The target is the ubiquitin-like domain-containing protein of Caenorhabditis auriculariae.

Target sequence: MEISLILTLHDQGGVSHCQKPVTFPDETTIKELSKAINSFWSIHENYQELYHKGKQIISLKSTLRQLHFKDDDVIVVKHAALKCWVNFLSHCDVVNDTKADRNDRKASAYLAIDLSAQLESSKFLLAYADFGTTWVQKRGQALRLIDRLLPAFKESAKAFFASLDPESTVEFEPKTVGIMSGTIAKVNDAELQIKIVVEAYILRLILGITDLNSGNFWC

Starting minibinder: SSFSYLNSKPFKSFLLSFMKTFLRVLKAHGKISEEESEKILNEFKEVLEKGDIKKAIKMLKEAYKKL

This is the structural model for those sequences.
Amino acid sequence: MEISLILTLHDQGGVSHCQKPVTFPDETTIKELSKAINSFWSIHENYQELYHKGKQIISLKSTLRQLHFKDDDVIVVKHAALKCWVNFLSHCDVVNDTKADRNDRKASAYLAIDLSAQLESSKFLLAYADFGTTWVQKRGQALRLIDRLLPAFKESAKAFFASLDPESTVEFEPKTVGIMSGTIAKVNDAELQIKIVVEAYILRLILGITDLNSGNFWC
Amino acid sequence: SSFSYLNSKPFKSFLLSFMKTFLRVLKAHGKISEEESEKILNEFKEVLEKGDIKKAIKMLKEAYKKL
Repeated sequence: MEISLILTLHDQGGVSHCQKPVTFPDETTIKELSKAINSFWSIHENYQELYHKGKQIISLKSTLRQLHFKDDDVIVVKHAALKCWVNFLSHCDVVNDTKADRNDRKASAYLAIDLSAQLESSKFLLAYADFGTTWVQKRGQALRLIDRLLPAFKESAKAFFASLDPESTVEFEPKTVGIMSGTIAKVNDAELQIKIVVEAYILRLILGITDLNSGNFWC
Repeated sequence: SSFSYLNSKPFKSFLLSFMKTFLRVLKAHGKISEEESEKILNEFKEVLEKGDIKKAIKMLKEAYKKL
């Protein structure tokens, strides 16, 4: 006995992105259905969330007959990476907010790139192909912000390496040199000098501070 | 001696955070894959656990050269 079903792939808002009518024997297992969904929409079985009448289908060994499926029943399919997509868009909004704090924009840019890579590795964009243009555009905007900040990161790294060789001279931006020189000059213990320099540089690298007028650098 | 701080847990934790930052930047610019980044990070953690700070600094310099 065969059962006709409607598979519907939902987006983050619960709106149908696409549908596919299918017909299977009623002894077909949910595991077999999952493999068919992967064949149709390139959603690996580990990334599939399946729902029938609002309830998530948990048992992969159950058959369509055992779960009481009827002709024209709907199975809602969601990609597990939809949360990643929502978070990616949210961070991209921060990246593009010119009124937002610069450190928040930098942090969001790196998070957006990490999330964009997770979306790519999960094959999210193969299932939701219409989102591809947005993914490319938003990822590119995050990368451009990171590119503008790369010189400061390189300078901070160079300063750290120089701090491990007291005979090396490293050129910094004047403000950076002033802060570190004053701190180092007041410390007579070489190990403590290294610690102070390391902590100053890690705060710049971790927090992404590029404005040295912040009085809270050492707080 | 100056080497006592360089083998401390706070300094090793700082070095680990620093390498994670390098790898994040390299991944963002397409210079390394996610798989390569994880391999480098795991090797770096092993080097830190052994206390080979000179090798850890060398690995950081190699990551810097890829920027």

All structures and binding effects here are computed predictions, so experiments might show something different.

Variant Tyr64→Phe is predicted to be strongly affinity-lowering relative to the starting binder, our initial working design. In the binder's fourth helix, Tyr64 rests against target Lys154, Ala157 and Phe161. Phenylalanine lacks only the hydroxyl, yet the binder can no longer be placed reliably, which these contacts do not explain.

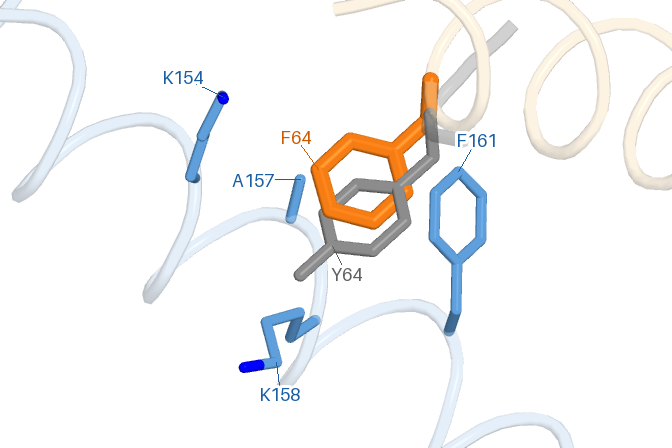
Tyr64→Phe beside target Lys154, Ala157 and Phe161, with the old side chain gray, the new one orange and target residues blue. Throughout, dashed lines are the polar contacts of just the one model drawn; a bond that most other predictions lack is treated as absent in the text.

Next comes Phe22→Leu + Leu67→Asn, predicted to bind far more weakly than the working design. Phe22, in the binder's second helix, meets target Phe153 and Ala157, while its terminal Leu67 meets Phe153 and Lys154. No dependable binding mode remains, perhaps because both mutations remove nonpolar surface around Phe153.

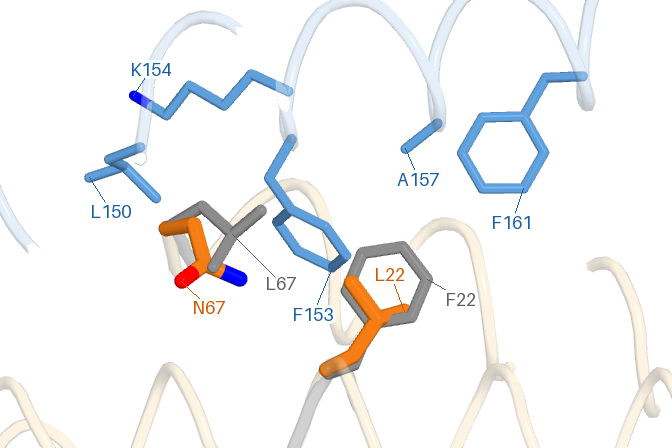
Phe22→Leu + Leu67→Asn overlaid on the earlier pose, near target Phe153, Lys154 and Ala157.

Ser1→Thr + Ser2→Arg + His29→Leu leaves a much weaker binder in the prediction, with no settled placement. Neither serine holds a steady contact, but His29 in the second helix hydrogen-bonds to target Asp147. Leucine's side chain cannot do so, making it the likeliest culprit of the three.

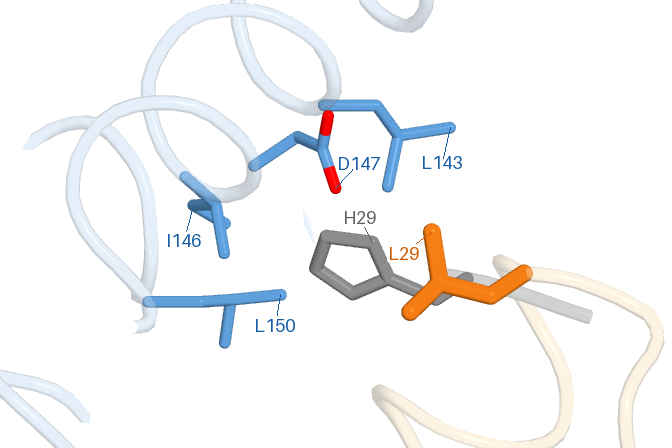
His29→Leu among target Leu143, Ile146, Asp147 and Leu150.

The expectation is that Leu60→Phe greatly weakens binding. Leu60, in the fourth helix, lies against target Phe161. Two aromatic rings can pair well, but this design finds no convincing fit, suggesting too little room for a rigid ring.

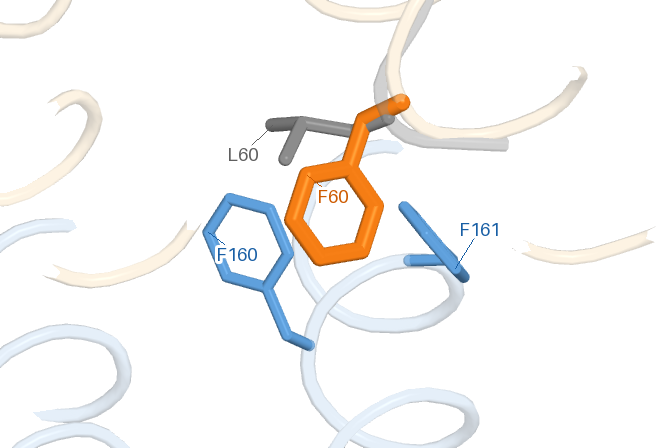
Leu60→Phe overlaid on the earlier pose, beside target Phe160 and Phe161.

Against the target, the Leu67→Tyr form is predicted to perform far worse than the working design. The terminal leucine touches target Phe153 and Lys154, whereas with tyrosine the whole placement becomes uncertain. A larger side chain with a polar tip may suit this spot poorly.

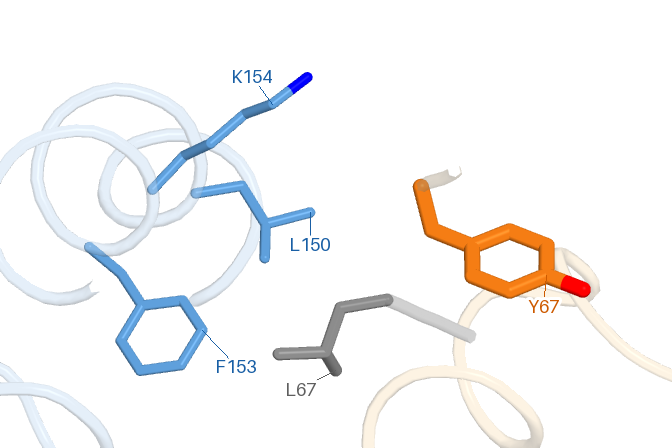
Leu67→Tyr near target Leu150, Phe153 and Lys154.

Engineered into the working design, Ser2→Asn + Leu60→Met roughly preserves predicted binding and is not carried forward. Binder position 2 still has no steady partner, and methionine keeps leucine's contact with target Phe161. Its flexible chain plausibly adapts where phenylalanine cannot.

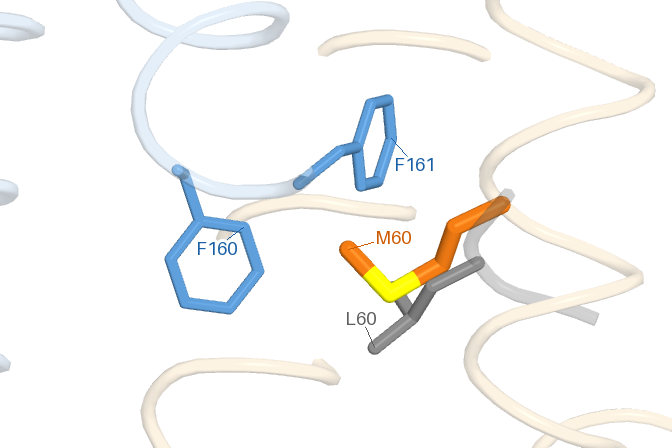
Leu60→Met beside target Phe160 and Phe161.

Variant Leu15→Lys is modelled as sharply affinity-lowering. Leu15, in the second helix, sits against target Phe160, and with lysine no reliable complex emerges. The probable cost is bringing a charge, which prefers water, onto a hydrophobic patch.

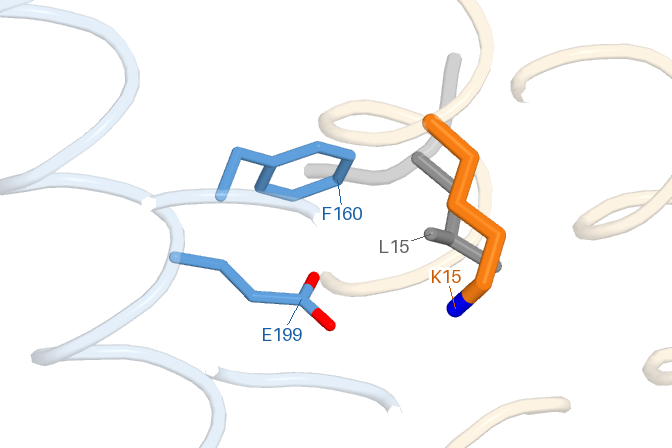
Leu15→Lys near target Phe160 and Glu199.

The next design, Phe3→Leu + Tyr5→Phe + Arg24→Ile, is predicted to bind more strongly and becomes the working design. In the first helix, position 3 has no steady contact either way. Position 5 loses a backbone hydrogen bond to target Glu191, keeps Lys195 and adds Val198. In the second helix, position 24 trades contact with target Tyr110 and a salt bridge to Asp114 for packing against Ile113 and Asp114.

Elsewhere, binder Tyr64 gains a hydrogen bond to the backbone of target Lys154, and binder Leu67 leaves target Phe153. Exposed polar interactions compete with water, so nonpolar packing may be worth more here, though no single mutation can take the credit.

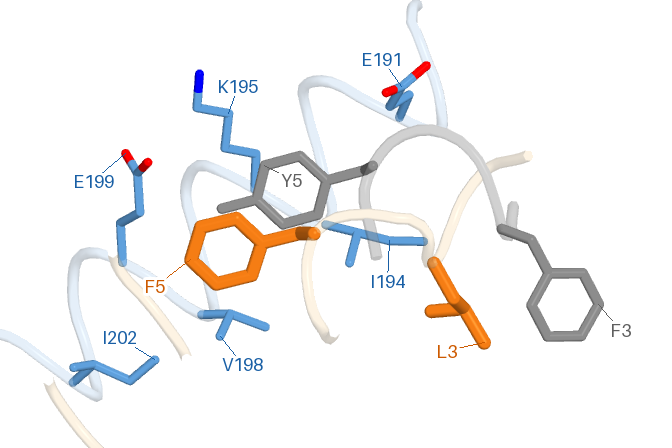
Phe3→Leu + Tyr5→Phe with target Glu191, Lys195 and Val198.

Ala28→Val makes for a far weaker predicted binder. Ala28, in the second helix, only grazes target Ile113, Arg139 and Leu143. Valine contacts target Tyr110, Ile113 and Ile146, but with the binder docked differently. Its branched side chain probably does not fit the previous arrangement, so closer local packing need not mean a better complex.

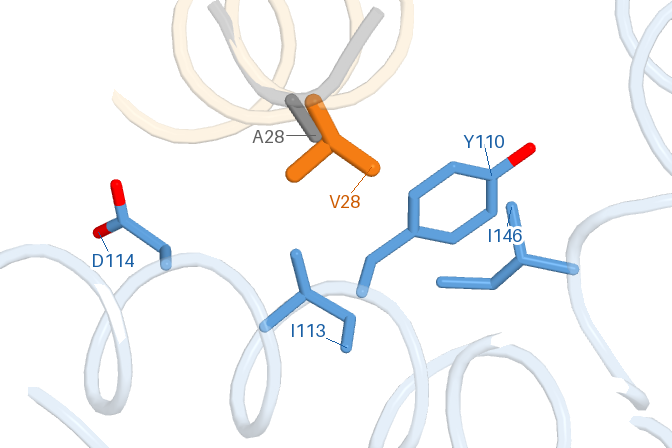
Ala28→Val near target Tyr110, Ile113 and Ile146, with the old binder overlaid on the new pose.

Phe3's replacement changes again in Leu3→Asn + Lys20→Pro + Lys27→Arg, which is expected to weaken binding severely. Of these binder positions, only Lys27 has a steady partner, forming a salt bridge with target Asp114. Arginine keeps the charge, yet no trustworthy pose survives. Proline is the natural suspect, since it can disrupt the second helix without touching the target.

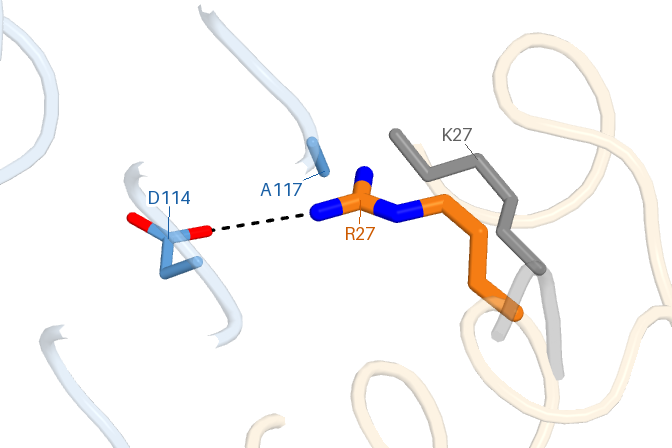
Lys27→Arg beside target Asp114 and Ala117.

Against the target, the Phe11→Trp + Phe14→Tyr + Leu15→Phe form is computed to perform far worse than the working design. All three original second-helix residues touch target Phe160. Afterwards the binder shifts and only Phe15 does: Trp11 has no steady partner, and position 14 exchanges target Phe160 and Ile202 for Glu199 and Leu203. Enlarging all three together may overcrowd the patch.

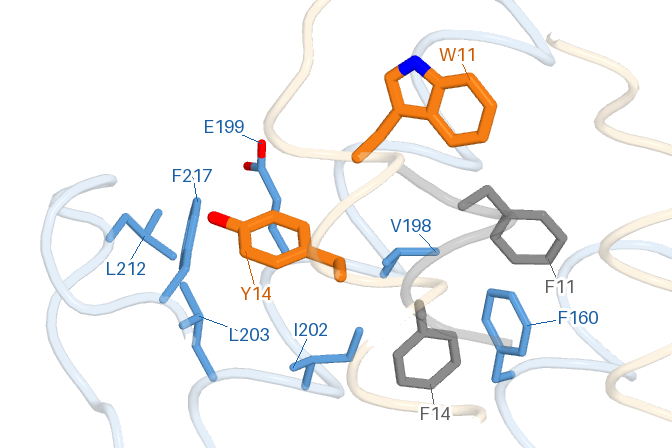
Phe11→Trp + Phe14→Tyr with target Phe160, Glu199, Ile202 and Leu203.

Introduced into the working design, Phe18→Leu + Leu60→Ala tightens predicted binding, and both mutations are kept. Position 18, in the second helix, retains target Phe153 and Phe160 but gives up Ala157, while Ala60 still reaches target Phe161. The binder shifts, and its Tyr64 gains target Lys158. Smaller side chains may let the helices settle better, though their separate effects are unknown.

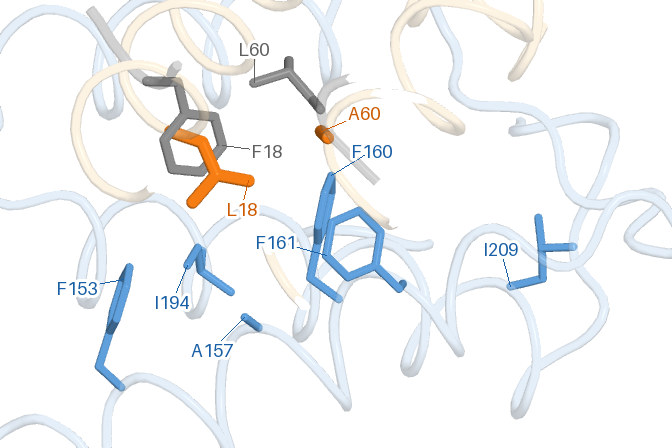
Phe18→Leu + Leu60→Ala among target Phe153, Ala157, Phe160 and Phe161.

Variant Phe22→Leu, now alone, is predicted to be affinity-lowering. The ring spans target Phe153, Ala157 and Phe161, whereas leucine reaches only Phe153. As the binder moves, its Phe5 gains target Ala200, Tyr201 and Arg204, but its Leu18, Thr21 and Ile24 lose contacts. The ring's breadth seems needed to bridge this surface.

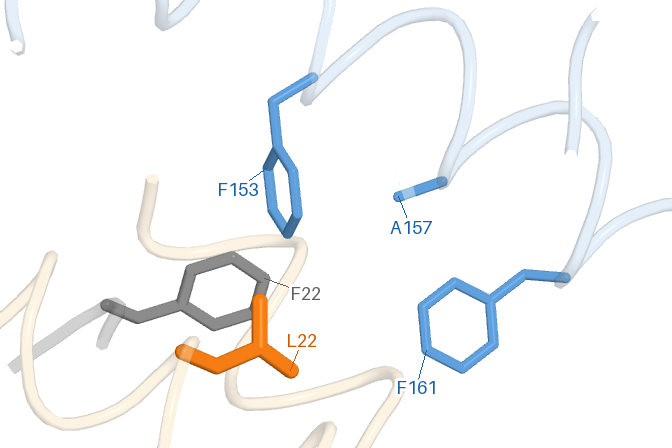
Phe22→Leu beside target Phe153, Ala157 and Phe161.

With Ala28→Gly, the binder is predicted to bind more strongly, and this becomes the working design. Both residues make a backbone hydrogen bond to target Arg139. The pose adjusts, bringing binder Phe5 onto target Ala200, Tyr201 and Arg204 and taking binder Leu18 off target Phe153. Glycine usually destabilizes helices, but losing the methyl may ease a tight approach, consistent with the valine result.

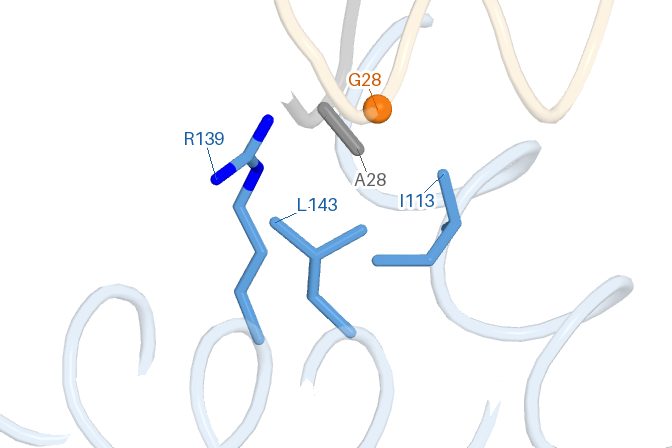
Ala28→Gly near target Ile113, Arg139 and Leu143.

Gly28→Gln + Ala60→Met leaves the binder with far weaker predicted affinity. Before, Gly28 bonds to target Arg139 and Ala60 touches target Phe161; afterwards no credible placement is found. Methionine was tolerated earlier, which points toward glutamine's bulk, although the pose has since moved and either mutation could contribute.

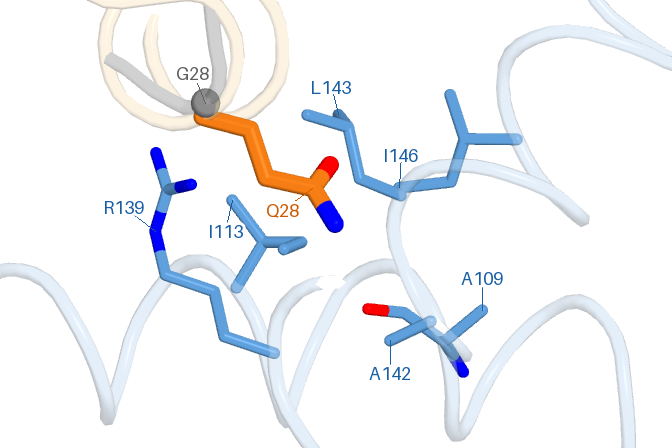
Gly28→Gln overlaid on the earlier pose, among target Ile113, Arg139, Leu143 and Ile146.

The prediction is that Lys27→Arg + Lys61→Thr + Tyr64→Phe greatly weakens binding. Arg27 keeps the salt bridge to target Asp114 but loses Ala117, and Thr61 merely brushes target Phe161, where lysine lay against it. Phe64 keeps its packing and adds target Phe153, but cannot hydrogen-bond to the Lys154 backbone. The binder shifts, and its Phe5 leaves target Ala200, Tyr201 and Arg204, despite new contacts along the second helix. The missing hydroxyl is a plausible cause, since Tyr64→Phe also fared badly alone.

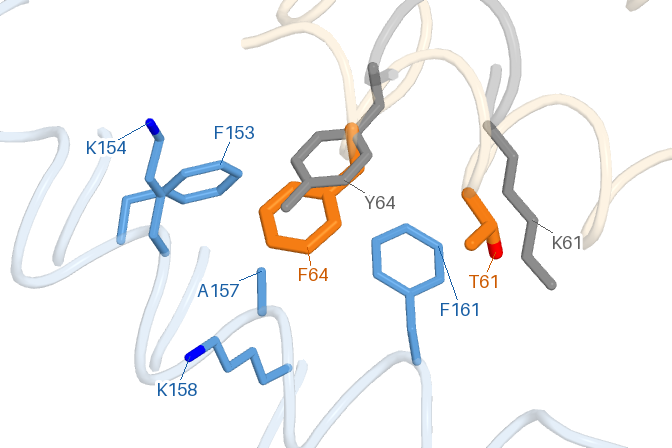
Lys61→Thr + Tyr64→Phe beside target Phe153, Lys154, Lys158 and Phe161.

The best design overall carries Phe3→Leu + Tyr5→Phe + Phe18→Leu + Arg24→Ile + Ala28→Gly + Leu60→Ala. It has a confidently modelled interface and is predicted to bind far better than the start.

Final sequence: SSLSFLNSKPFKSFLLSLMKTFLIVLKGHGKISEEESEKILNEFKEVLEKGDIKKAIKMAKEAYKKL

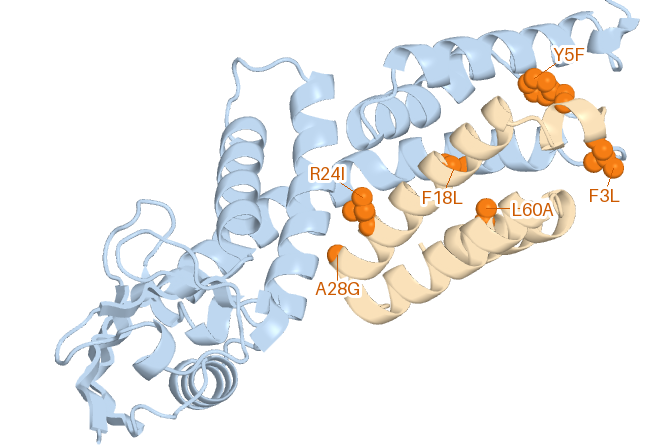
The final complex, with the target pale blue, the binder pale orange and side chains that differ from the start as orange spheres.

The predictions favor a hydrophobic binder face fitted around target Phe153, Ala157, Phe160 and Phe161. It uses phenylalanine at binder positions 11, 14 and 22, the smaller pairing of Leu18 and Ala60, and Tyr64 with its hydroxyl. Binder Phe5 and Ile24 extend the nonpolar surface toward target Tyr201 and Ile113. Polar links join binder Lys27 to target Asp114, His29 to Asp147, and the backbone of position 28, best as glycine, to Arg139.

They disfavor bulk at binder position 28, a ring at 60, lysine at 15, shrinking Phe22, and enlarging 11, 14 and 15 together. Replacing His29 or Leu67, or putting proline in the second helix, also looks risky, though much of that evidence comes from combined mutations.